# Designing a minibinder against the RelE toxin

The site on RelE, an addiction module toxin from Alphaproteobacteria, posed a problem of mixed chemistry. Its strands exposed hydrophobic side chains, while the adjoining helix and loops carried both acidic and basic groups. A binder had to cover the nonpolar surface while leaving each charge with a partner or with access to water.

Target sequence: MPEVVFGPAARVEIAEAAAWYEARRAGLGEAFVAEIDHIVGRMKSNSRQFPVLHRGIRRALLRHFPYGLFFLIHPDVIHVLACFHSSRDPRGWRERG

Starting binder, 93 residues: MKRTQRRLTRQVDADDSLSDDVKAELKEIIKKLAEANENPTLASAKRVWRLVMKLLMKFIFGGEGGDPGDILFELLSLAEKLMDKVLSDDDDQ

The binder met the target through helices 3 and 4 and the loop between them. Each trial was built on, and compared with, the best design up to that point, called the parent sequence. All structures and binding effects described here were computed, and none was measured.

Trial 1. Swapping binder isoleucine 60 to arginine gave a far worse predicted binder. Ile60, on helix 3, had rested against Leu53 and His54 in a target loop, whereas the variant could not be placed reliably on the target. The long, charged side chain probably suited this partly hydrophobic spot poorly, and the swap was dropped.

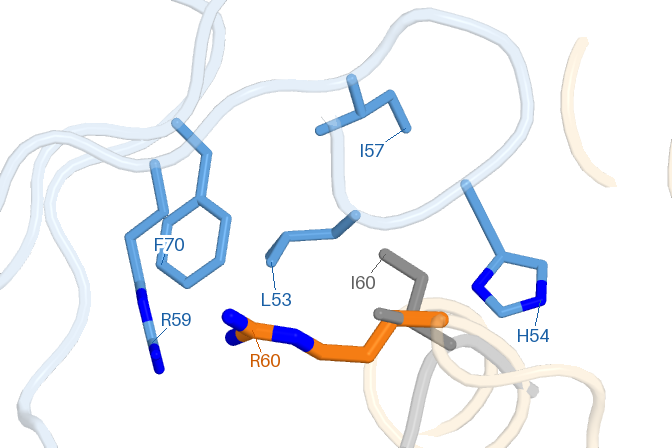
Isoleucine 60 to arginine, overlaid on the parent pose near target Leu53, His54 and Arg59, with the old side chain gray, the new one orange and target residues blue. These views use one predicted model apiece and draw its polar contacts as dashes; the text follows the consensus of the predictions, so the two can differ.

Trial 2. After the swap of binder phenylalanine 61 to asparagine, predicted affinity was roughly maintained. The ring, on helix 3, had lain against target Arg59, Asp89, Pro90 and Arg91. Asparagine touched target Trp93 instead, and binder Met53 lost contact with target Leu81. The ring's broad contacts apparently contributed little that could not be replaced. The parent sequence kept Phe61.

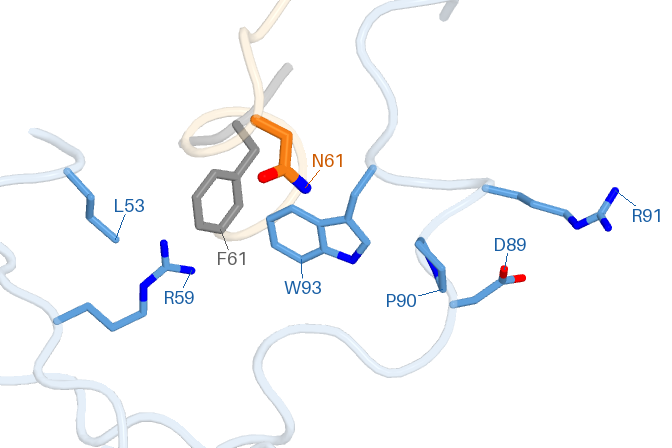
Phenylalanine 61 to asparagine, with target Arg59, Asp89, Pro90, Arg91 and Trp93.

Trial 3. When binder isoleucine 60 was changed to tyrosine, the complex was expected to form less readily. Tyrosine kept the contact with target Leu53 but lost His54, and binder Met57 and Phe61 parted from target Pro90 and Arg91, respectively. Together with the arginine result, this suggested a position suited to a compact, nonpolar side chain. Ile60 stayed.

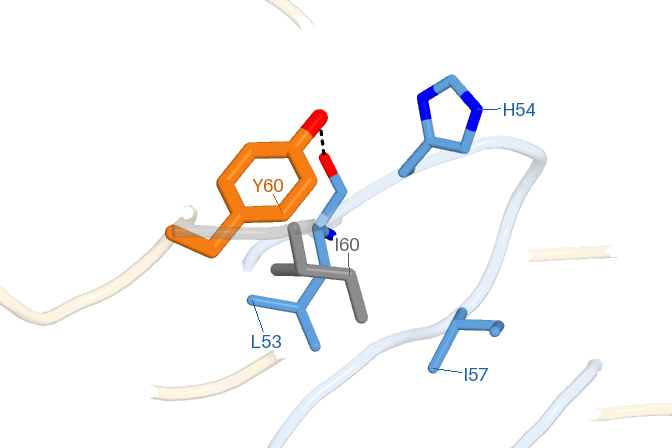
Isoleucine 60 to tyrosine, with target Leu53, His54 and Ile57.

Trial 4. With alanine 79 swapped to glycine, the binder was predicted to hold the target better. Neither residue at this helix 4 position made lasting contact with the target. Elsewhere, binder Phe73 gained contact with target Leu72, while binder Phe61 lost target Arg91. Glycine usually destabilizes a helix, but removing the methyl group may have let helix 4 settle differently against the strands. Gly79 entered the parent sequence.

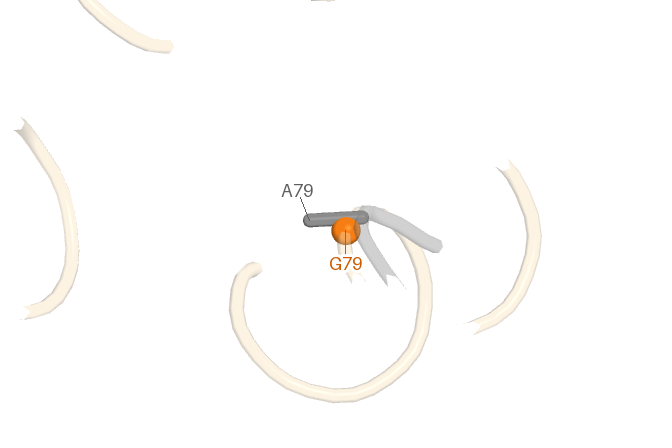
Alanine 79 to glycine, with no target residue near enough to be drawn.

Trial 5. Swapping binder aspartate 67 to serine lowered modelled binding. From the loop between the helices, the aspartate had formed a salt bridge with target Arg55, which the shorter, uncharged serine only grazed. Loss of the charge pair was the likely cause, and Asp67 was retained.

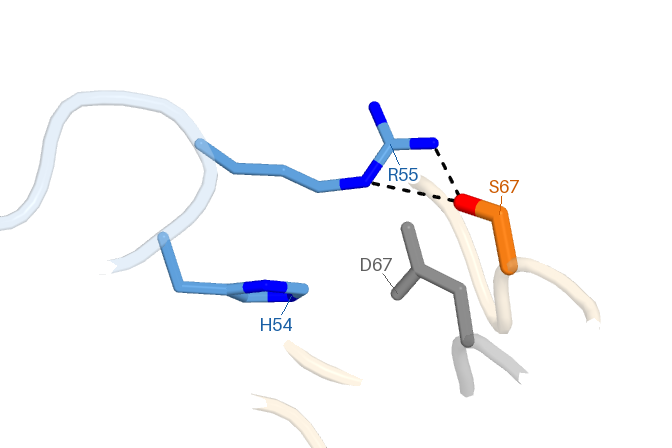
Aspartate 67 to serine, with target His54 and Arg55.

Trial 6. The swap of binder glutamate 80 to tryptophan produced a far poorer binder in the prediction. Glu80, on helix 4, had leaned on target Pro8 and hydrogen-bonded to His79. Tryptophan spread over target Gly7, Pro8, His79 and Leu81 but lacked that bond. Binder Phe59 gained contact with target His54, while binder Phe73 lost target Leu72. Wider coverage seemingly could not repay the lost polar interaction and altered packing, and the swap was discarded.

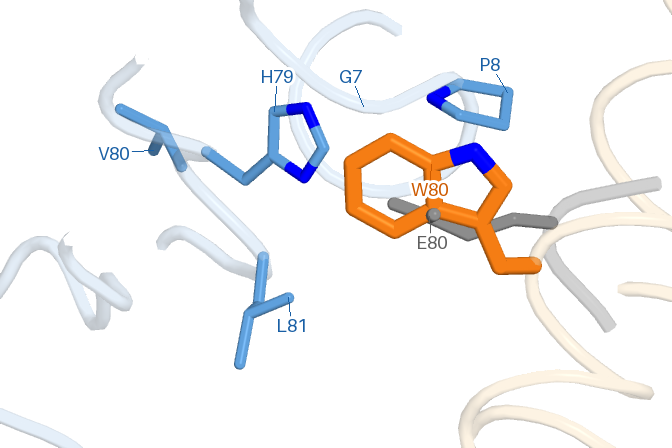
Glutamate 80 to tryptophan, with target Gly7, Pro8, His79 and Leu81.

Trial 7. Following the swap of binder methionine 53 to leucine, computed affinity stayed about level. Both side chains reached from helix 3 to Ala82 and Phe84 on a target strand, so this patch appeared to accept either of two similarly sized hydrophobic residues. The parent sequence kept Met53.

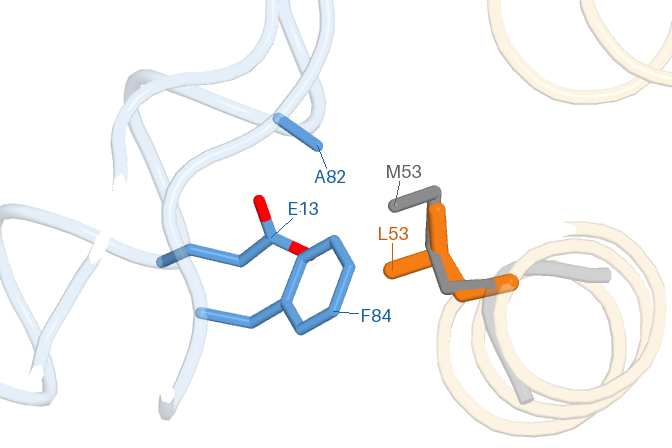
Methionine 53 to leucine, with target Glu13, Ala82 and Phe84.

Trial 8. When the binder underwent three swaps, lysine 46 to leucine, aspartate 67 to glutamate and glutamate 80 to lysine, its complex was predicted to form far less readily. Lys46, on helix 3, had paired with target Glu16, Asp67 with target Arg55, and Glu80 with target His79. No dependable arrangement emerged for the variant, which was set aside. Removing one charge, moving another and reversing a third could each have contributed.

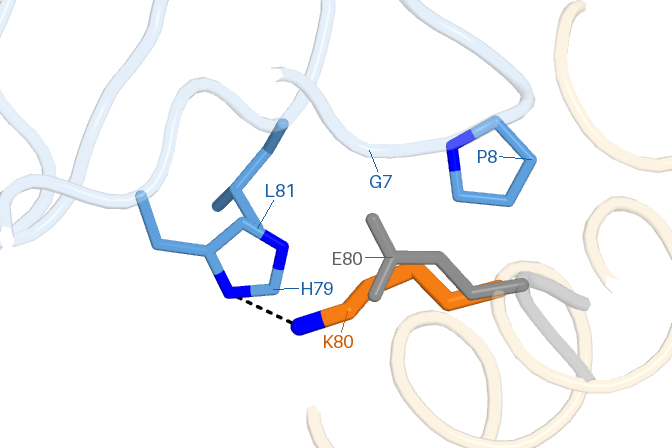
Glutamate 80 to lysine, with target Gly7, Pro8, His79 and Leu81.

Trial 9. With phenylalanine 59 changed to isoleucine, the binder was expected to bind better. The ring, on helix 3, had only brushed target His54. Isoleucine sat against that histidine, and binder Asp67 gained a hydrogen bond to it. The smaller, branched side chain may have allowed a closer fit to the target loop. Ile59 joined Gly79 in the parent sequence.

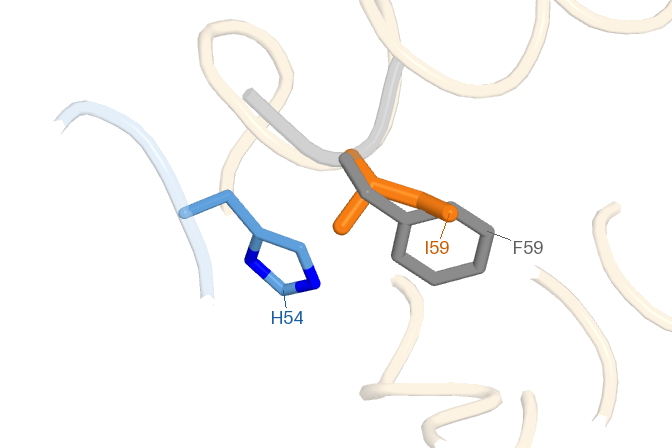
Phenylalanine 59 to isoleucine, with target His54.

Trial 10. Changing binder leucine 76 to proline sharply lowered predicted binding. The leucine had made only glancing contact with target Ile57 and Leu81, yet the variant had no well-defined position on the target. Proline lacks the amide hydrogen that a helical backbone uses, so it probably distorted helix 4. Leu76 remained.

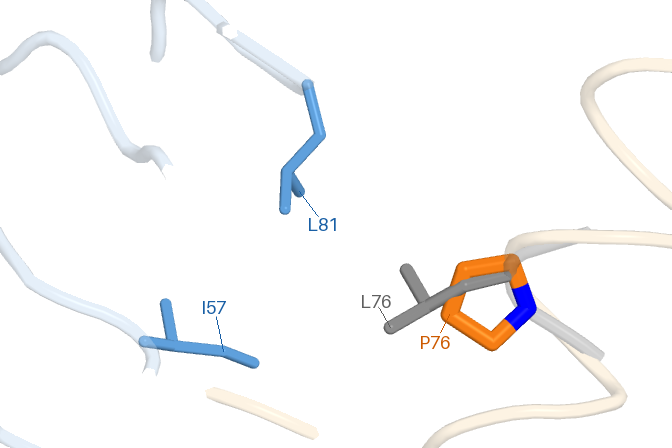
Leucine 76 to proline, overlaid on the parent pose near target Ile57 and Leu81.

Trial 11. Swapping binder lysine 46 to threonine, methionine 57 to glutamine and glutamate 80 to methionine gave a much worse predicted binder. The swaps removed the partners of target Glu16 and His79 and put a polar amide where Met57, on helix 3, had covered target Phe70 and Phe84. The complex could not be modelled with confidence, and no single swap could be blamed. None was kept.

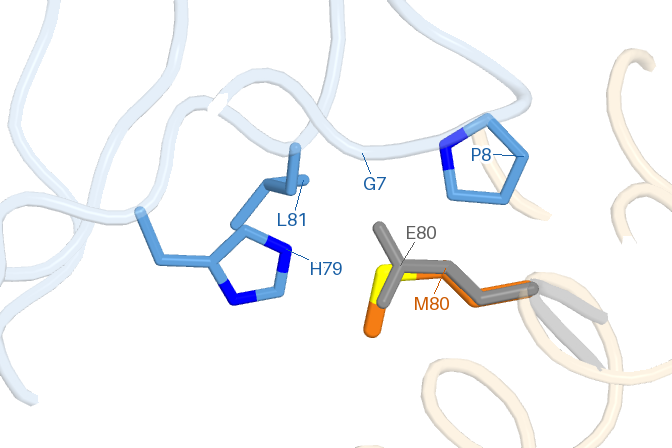
Glutamate 80 to methionine, overlaid on the parent pose near target Gly7, Pro8, His79 and Leu81.

Trial 12. After the swap of binder leucine 76 to isoleucine, modelled affinity was essentially unchanged. The faint contacts with target Ile57 and Leu81 disappeared at no evident cost, supporting the inference that proline had acted through the backbone. The parent sequence kept leucine.

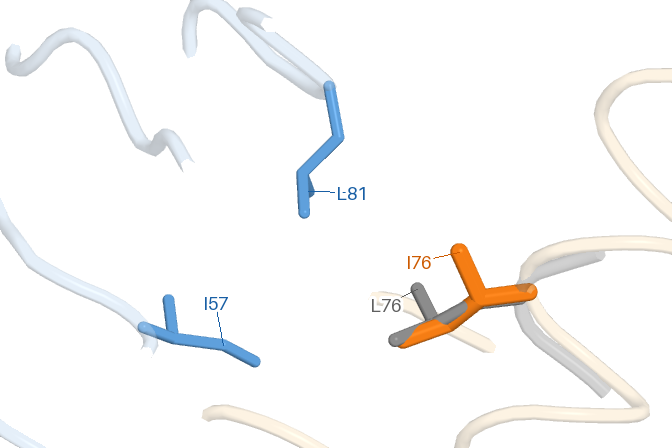
Leucine 76 to isoleucine, with target Ile57 and Leu81.

Trial 13. When binder glutamate 80 was changed to alanine, the complex was expected to form much less readily. A methyl group could not supply the hydrogen bond to target His79, and the variant's placement was uncertain. Since both a small and a large replacement had been costly, the chemistry of glutamate probably mattered more than its size. Glu80 stayed.

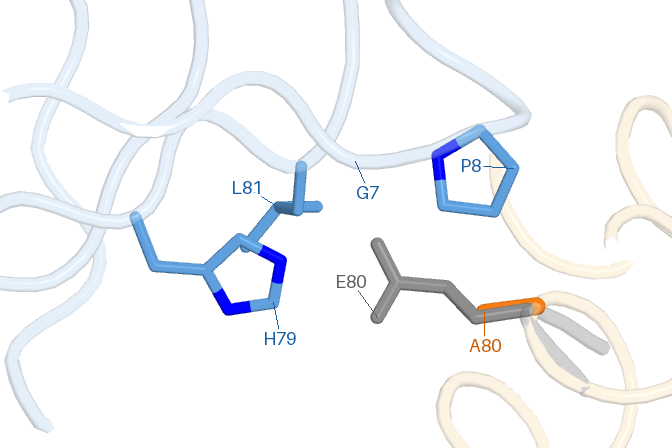
Glutamate 80 to alanine, overlaid on the parent pose near target Gly7, Pro8, His79 and Leu81.

Trial 14. With lysine 46 swapped to threonine, lysine 54 to arginine and glutamate 80 to methionine, the binder was predicted to bind far worse. Lys54, on helix 3, had no persistent target contact in the parent sequence, but the other swaps again removed the partners of target Glu16 and His79. No reliable complex emerged, and the variant was dropped. Losing Glu80 might alone have sufficed, so the importance of Lys46 remained unresolved.

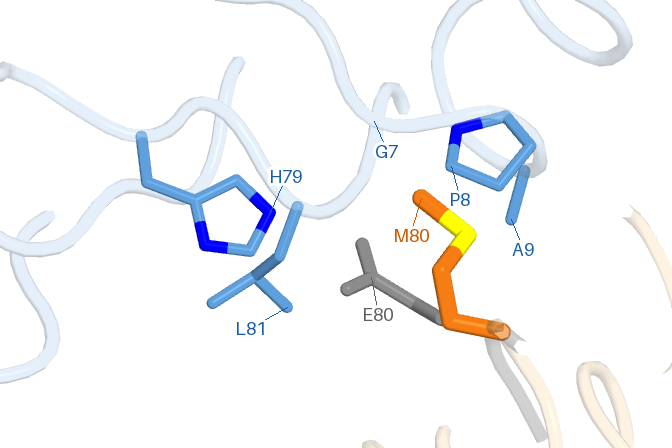
Glutamate 80 to methionine, overlaid on the parent pose near target Pro8, Ala9, His79 and Leu81.

Trial 15. Swapping binder valine 52 to isoleucine, lysine 54 to asparagine and aspartate 84 to glutamate raised computed binding. On helix 3, residue 52 stayed clear of the target, while Asn54 made a slight new contact with target Phe84. On helix 4, binder Glu84 kept the aspartate's contact with target Pro8 and added a salt bridge to target Arg11. Its longer reach was a plausible explanation, although no variant isolated it. All three swaps were carried forward.

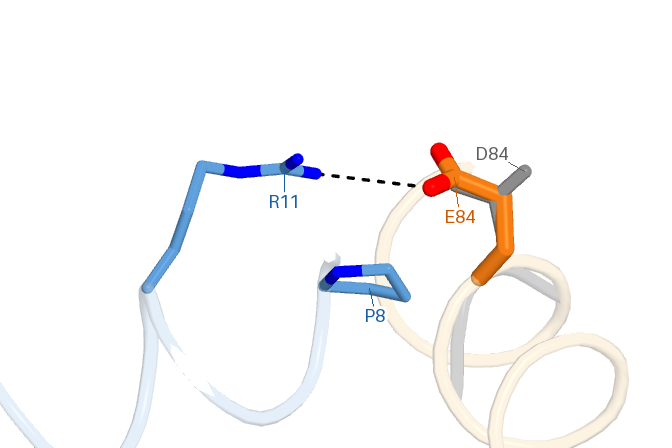
Aspartate 84 to glutamate, with target Pro8 and Arg11.

Trial 16. The swap of binder threonine 9 to isoleucine was predicted to be about neutral. Neither side chain engaged the target from this position on helix 1, which probably explained why the change in polarity mattered little. Thr9 was retained.

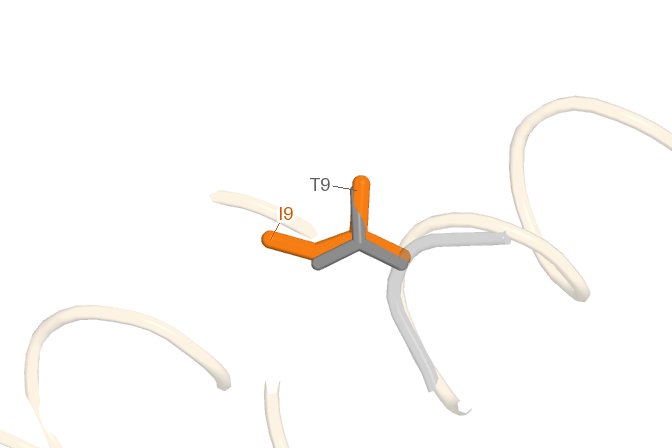
Threonine 9 to isoleucine, with no target residue near enough to be drawn.

The best design came from trial 15 and combined Ile52, Asn54, Ile59, Gly79 and Glu84. It was predicted to bind far better than the starting binder, through a confidently modelled interface.

Final sequence: MKRTQRRLTRQVDADDSLSDDVKAELKEIIKKLAEANENPTLASAKRVWRLIMNLLMKIIFGGEGGDPGDILFELLSLGEKLMEKVLSDDDDQ

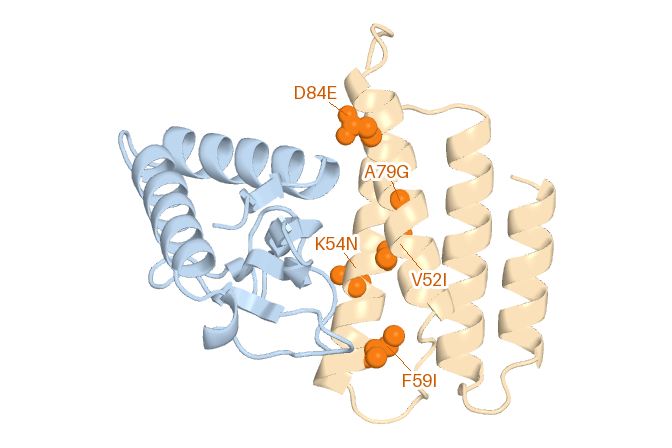
The final complex, with the target pale blue, the binder pale orange and side chains that differ from the start as orange spheres.

The predictions favored a hydrophobic center bordered by matched polar groups. Binder Met53, Met57 and Phe73 covered the target's strands, with leucine tolerated at 53. Leu56 met target Ile57, and isoleucine was preferred at binder positions 59 and 60, beside target His54. Binder Trp49, Met83 and Leu87 lay along the target helix, where Trp49 also hydrogen-bonded to target Glu13. Away from direct contact, glycine was favored over alanine at 79.

At the border, the clearest preferences were for glutamate at 80, facing target His79, and aspartate at 67, facing target Arg55. The salt bridges from binder Glu84 to target Arg11 and from binder Lys46 to target Glu16 fitted this pattern but were tested only in combined swaps. The predictions argued against replacing Glu80, removing the charge at 67, placing a large polar or charged residue at 60, or interrupting helix 4 with proline.